Client: The target is a bacterial DUF2480 family protein: MKTIFLDDFLINGILKEKAFNEKVNKLNWDEFIDKRVLIKGCTNVPVPTWAYLIITARLSQKAKRIYFGEIKRPIEIYNREKSND

The starting nanobody, numbered sequentially, is: QVQLVESGGGLVQAGGSLRLSCAASGSDFTFRLMGWYRQAPGKQREVVATSPINFKPEYADSVKGRFTISRDNDKNTVDLQMNNLKPEDTADYYCRAQQYDENGRIVDYWGQGTQVTVSS

This is the structural model for those sequences.
Amino acid sequence: MKTIFLDDFLINGILKEKAFNEKVNKLNWDEFIDKRVLIKGCTNVPVPTWAYLIITARLSQKAKRIYFGEIKRPIEIYNREKSND
Amino acid sequence: QVQLVESGGGLVQAGGSLRLSCAASGSDFTFRLMGWYRQAPGKQREVVATSPINFKPEYADSVKGRFTISRDNDKNTVDLQMNNLKPEDTADYYCRAQQYDENGRIVDYWGQGTQVTVSS
């Protein structure tokens, strides 16, 4: 399972929207095609809702399944095969 | 306990190639960063190539186009393909792995190094 560490997006201990979007654009998106991807939040700072929304929206175009939370207890939040009505 | 073991070093003629490999053991997690550093005698340790998780690799200017870093996150290995080697590439090469601990602090792991000697 692929893991995105939101701690990697911190600048001086905070998530800055402009820099966050720039770094999201620099992700190697081809690595996520048809993969299971965990979005792991920040350990020492709250992650703003917009950060989760931005990265989840982008991942849904590539990933097969998206998870939220910790490596040992991931919560499935998106499954492409189940996204049909 | 995490341990990094390098291999693939040796003596090679200028213009030749070597492939270094680094295997991490004692970990069931994916590292946020793996990379290769080198230190020539009497010089400071310098970055050669880094592979941040989920981003494109980065290279020192002196090795761009000649060296290629690759990693296998499932096996926790990182390799360095070194082509068109030059005498100035002679150094001890060190594997580095980096991860967040449970408190969000960065922990660095280093290998013992592997010697690369490029003769003219």

Consultant: All structures and binding effects here are predicted by computation, not measured in a laboratory.

Client: What happens with N to G at position 103 and R to N at position 105?

Consultant: This design is predicted to bind more tightly and becomes the template. In CDR3, position 103 keeps its backbone hydrogen bond to target N44, and 105 has no steady contact before or after. Binder F55 gains packing on target F9, so the benefit may be indirect.

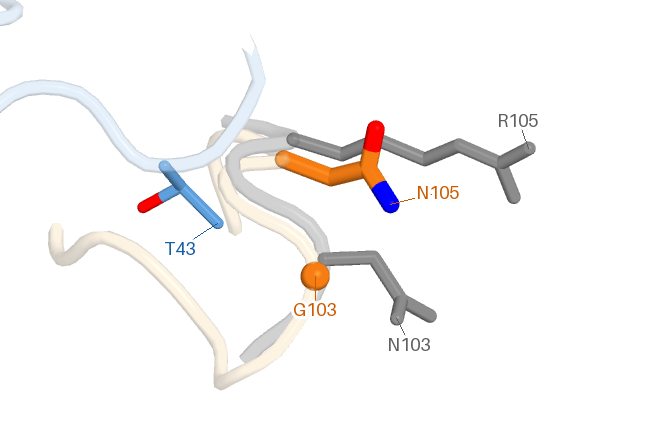
N to G at 103 and R to N at 105 near target T43, with old side chains gray, new ones orange and target residues blue. Here and below, any dashes link polar atoms that lie close in one sampled model; the text counts only contacts that most of the models share.

Client: And N to V at position 54, F to W at 55 and K to H at 56?

Consultant: These CDR2 mutations are predicted to be deleterious. V54 keeps a backbone hydrogen bond with target N28 but loses asparagine's bond to the target T3 backbone. W55 reaches target D8, and H56 lies closer against N28. The added packing may not repay the lost bond.

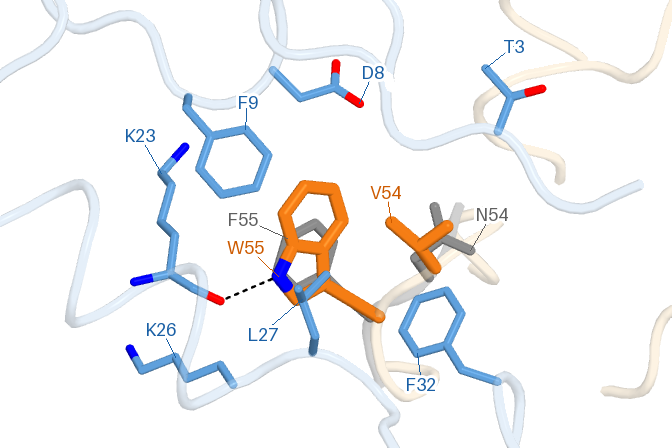
N to V at 54 and F to W at 55, with target T3, F9, K23 and F32.

Client: What about G to D at position 103 and I to R at 106?

Consultant: Predicted binding is much weaker. D103 retains the backbone bond to target N44, and R106 brushes target D8, where isoleucine had no steady contact. The contacts don't explain the drop.

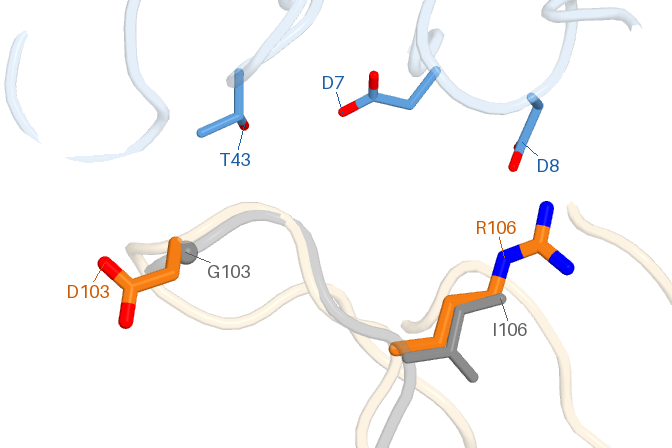
G to D at 103 and I to R at 106, with target D7, D8 and T43.

Client: R to Q at position 32, with N to G at 54?

Consultant: The pair is predicted to be strongly deleterious, with no reliable binding arrangement. In the template, CDR1's R32 packs on target F5 and forms a salt bridge with D8, which neutral glutamine cannot do. Glycine also removes the side chain resting on target F32.

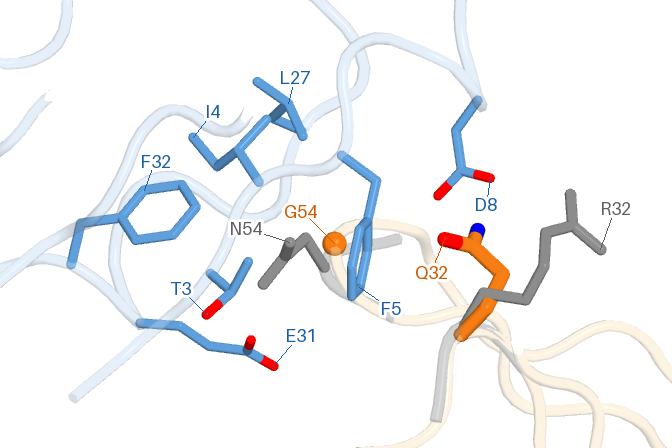
R to Q at 32 and N to G at 54, overlaid on the earlier pose, with target F5, D8 and F32.

Client: How about R to K at position 32, F to W at 55 and G to P at 104?

Consultant: This design is predicted to bind far more weakly, and its placement is uncertain. Lysine keeps the charge but lacks arginine's flat, branched tip. Tryptophan is bulkier, and proline restricts a backbone that skims target T43 and N44. Any of them could be responsible.

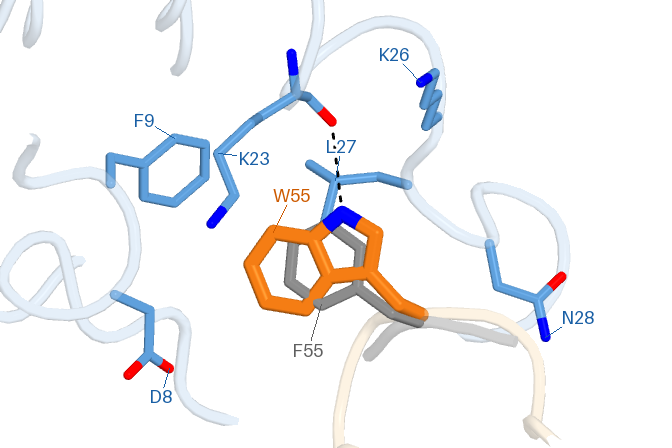
F to W at 55, with target F9, K23, K26 and L27.

Client: N to D at position 54, with G to N at 104?

Consultant: The prediction is much weaker binding, without a dependable pose. Aspartate lacks the hydrogen-bond donor that asparagine can offer the target T3 backbone, and it puts a charge beside target F32. The mutation at 104 may contribute too.

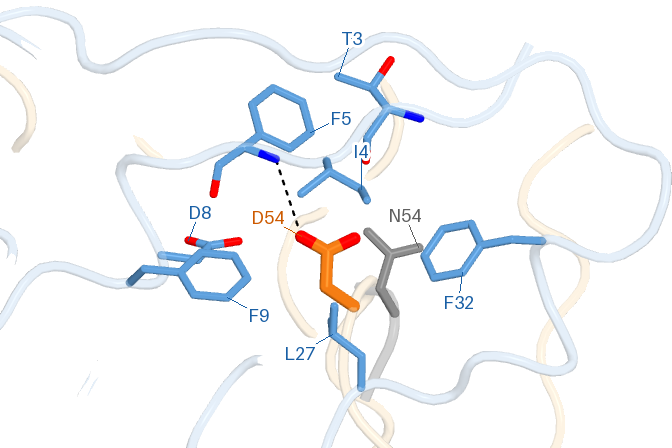
N to D at 54, with target T3, I4 and F32.

Client: And N to G at position 54, with G to S at 104?

Consultant: That is predicted to be highly deleterious, leaving the pose unresolved. Position 54 loses its side chain near target T3 and F32, while 104 gives up glycine's flexibility.

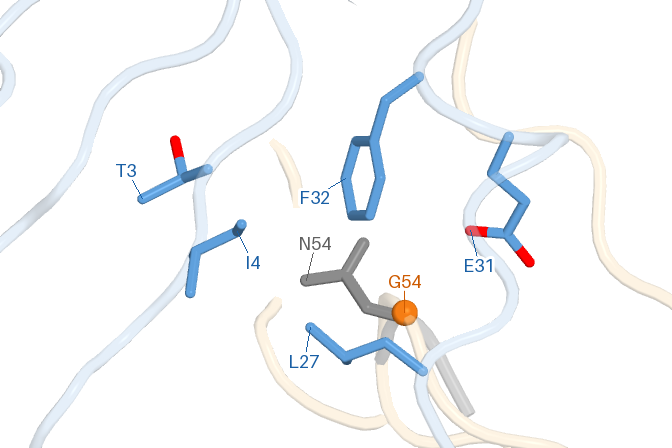
N to G at 54, with target T3, E31 and F32.

Client: What of I to V at position 53, N to S at 54 and G to S at 104?

Consultant: The design is predicted to bind much more weakly, with no trustworthy placement. Binder I53 packs on target F5, and N54 on target F32. Shortening both may loosen the fit, though the effect of S104 can't be separated.

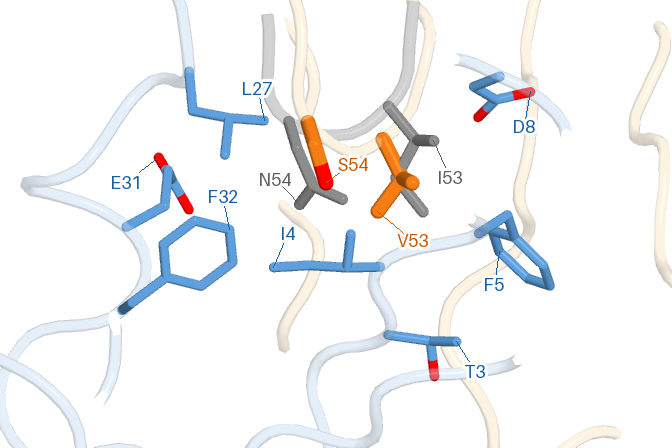
I to V at 53 and N to S at 54, with target T3, F5 and F32.

Client: R to K at position 32, N to D at 54 and Y to S at 100?

Consultant: A large loss of binding is predicted, and no clear pose emerges. All three alter contact residues. In particular, CDR3's Y100 covers target F5, D7 and D8 and hydrogen-bonds to D8, which is probably beyond serine's reach.

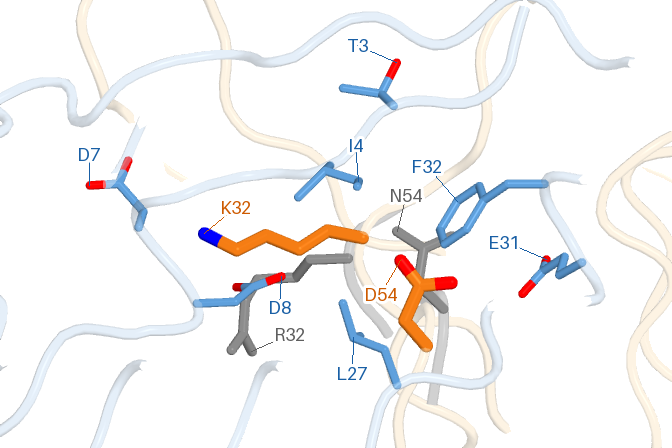
R to K at 32 and N to D at 54, with target T3, D8 and F32.

Client: What about T to V at position 30, I to V at 53 and F to Q at 55?

Consultant: These are predicted to be severely deleterious, and the docking is uncertain. Binder T30 only grazes the target, but I53 meets target F5, and F55 sits against target F9, K23, K26 and L27. Polar glutamine probably suits those greasy side chains and lysine stems poorly.

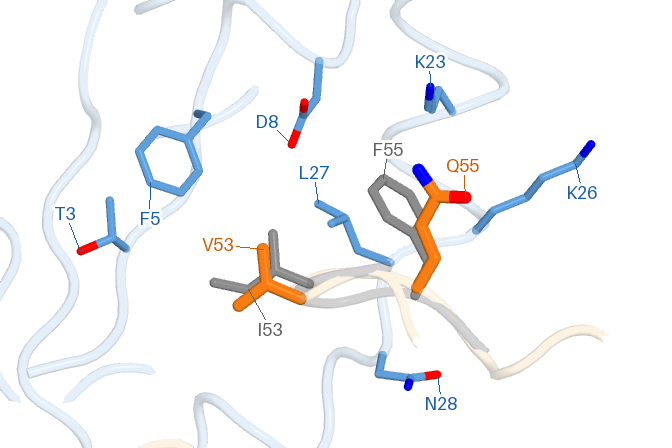
I to V at 53 and F to Q at 55, overlaid on the earlier pose, with target F5, K23, K26 and L27.

Client: N to V at position 54, with G to K at 103?

Consultant: Binding is predicted to be far weaker. V54 packs on target I4, L27 and F32 but again loses the bond to T3, while K103 keeps the backbone bond to target N44. Extra hydrophobic contact at 54 doesn't seem to be enough.

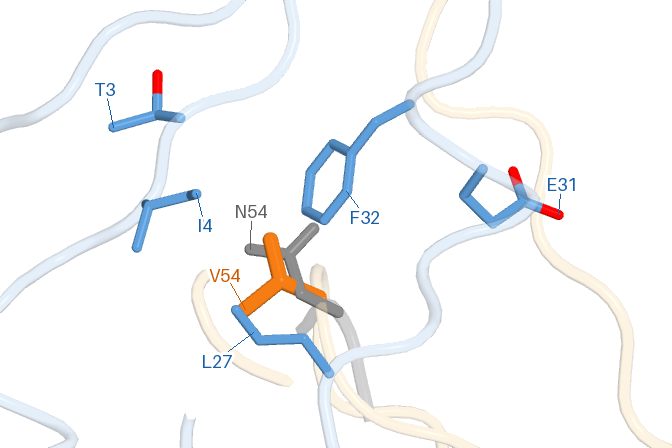
N to V at 54, with target T3, I4, L27 and F32.

Client: And P to I at position 52, Q to Y at 98 and I to R at 106?

Consultant: Together they are predicted to be beneficial, giving a new template. None of the old residues had a steady contact. Now I52 brushes target D8 and K23, Y98 hydrogen-bonds to D8, and R106 bonds to the target D7 backbone.

The pose shifts: binder N54 trades target T3 for E31, and binder K56 pairs backbones with target K26. Binder I53 leaves target F5, and G103 leaves target N44. More hydrogen bonding around the acidic D7 and D8 may help, but no mutation can be singled out.

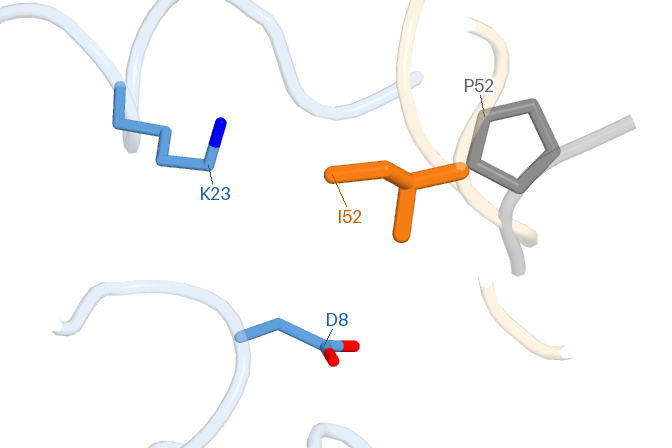
P to I at 52, with target D8 and K23.

Client: Y to N at position 100, with N to D at 105?

Consultant: This design is predicted to bind much more weakly and has no convincing pose. It removes the ring that packs on target F5 and bonds to D8. It also puts a charge at 105, which in this template hydrogen-bonds to target N44.

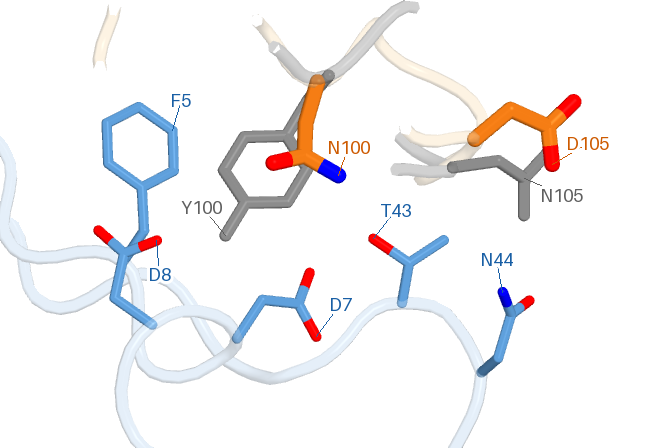
Y to N at 100 and N to D at 105, with target F5, D7, D8 and N44.

Client: What about N to G at position 54 and G to N at 104?

Consultant: The predicted effect is deleterious. The pose moves, and N104 trades glycine's backbone bond to target T43 for contacts with T3, F5, K40 and I71. Meanwhile G54 loses steady contact, and binder F55, K56 and E58 let go of target K26. Loosening CDR2 may outweigh the gains.

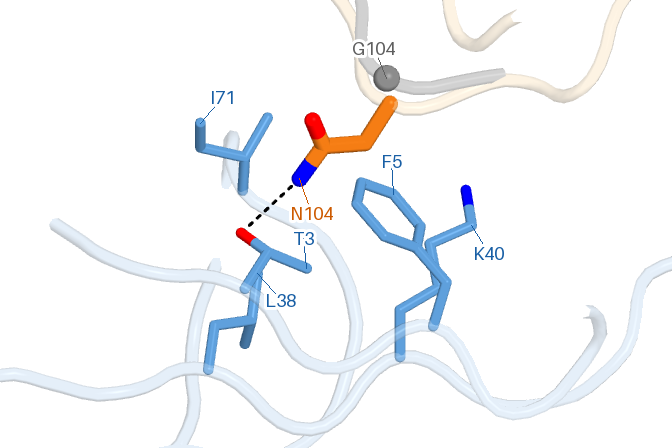
G to N at 104, with the old binder overlaid on the new pose, near target T3, F5, K40 and I71.

Client: P to I at position 57?

Consultant: It is predicted to bind more tightly, so it becomes the template. Neither residue touches the target steadily, so contacts don't explain this. Removing proline may let CDR2 settle better.

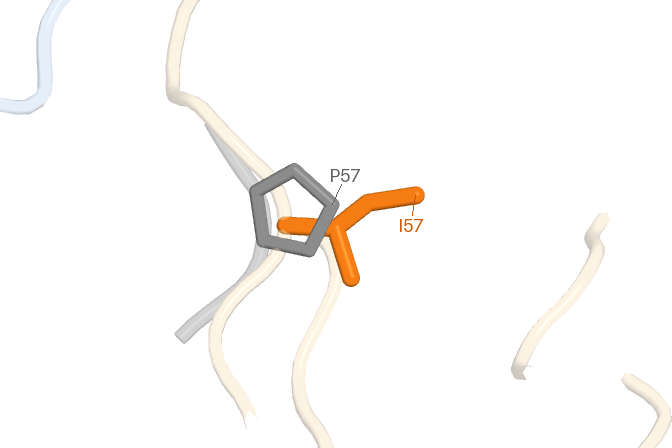
P to I at 57, with no target residue close enough to draw.

Client: And N to G at position 54, E to D at 58 and G to D at 103?

Consultant: The combination is predicted to be about neutral, and the template stays. G54 loses target E31 and F32 but keeps the backbone bond with N28, and D58 still packs on target K26. D103, where glycine only skimmed target T43, forms a salt bridge with target K72, perhaps offsetting the losses. So N54 and G103 aren't indispensable in every setting.

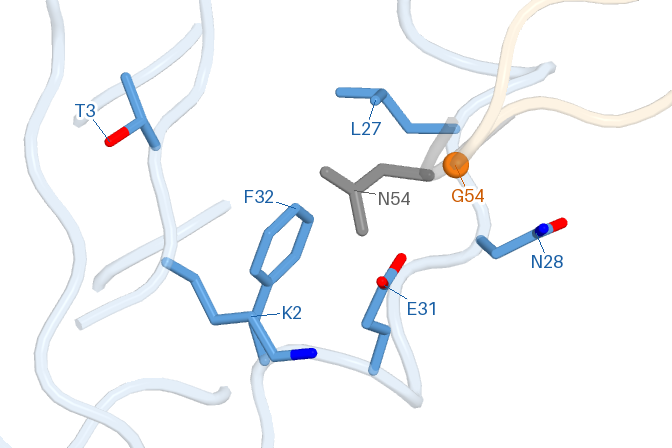
N to G at 54, with target N28, E31 and F32.

Client: Which design is best overall?

Consultant: The one that adds I57, predicted to bind far more tightly than the start, with a confidently modelled interface. It also carries I52, Y98, G103, N105 and R106: QVQLVESGGGLVQAGGSLRLSCAASGSDFTFRLMGWYRQAPGKQREVVATSIINFKIEYADSVKGRFTISRDNDKNTVDLQMNNLKPEDTADYYCRAYQYDEGGNRVDYWGQGTQVTVSS

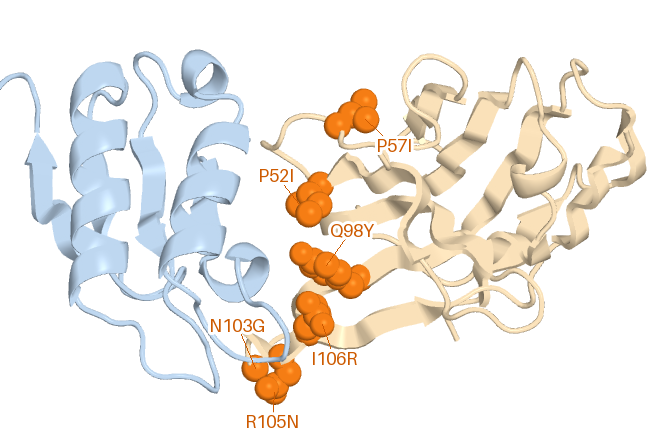
The final complex, with the target pale blue, the binder pale orange and side chains that differ from the start as orange spheres.

Client: What does this target want from a binder?

Consultant: The predictions favor surrounding target D8 with arginine at binder position 32 and tyrosines at 98 and 100, with R32 and Y100 also covering target F5. They favor phenylalanine at 55 against target F9, K23, K26 and L27, and asparagine at 54 beside target E31 and F32. The CDR2 backbone pairs with target K26 and N28, while binder G104 and N105 bond to target T43 and N44. Isoleucine is preferred to proline at 57.

They argue against replacing R32, F55 or G104, shrinking Y100, or putting valine or aspartate at 54. Those mutations always came with others, so their individual costs remain uncertain.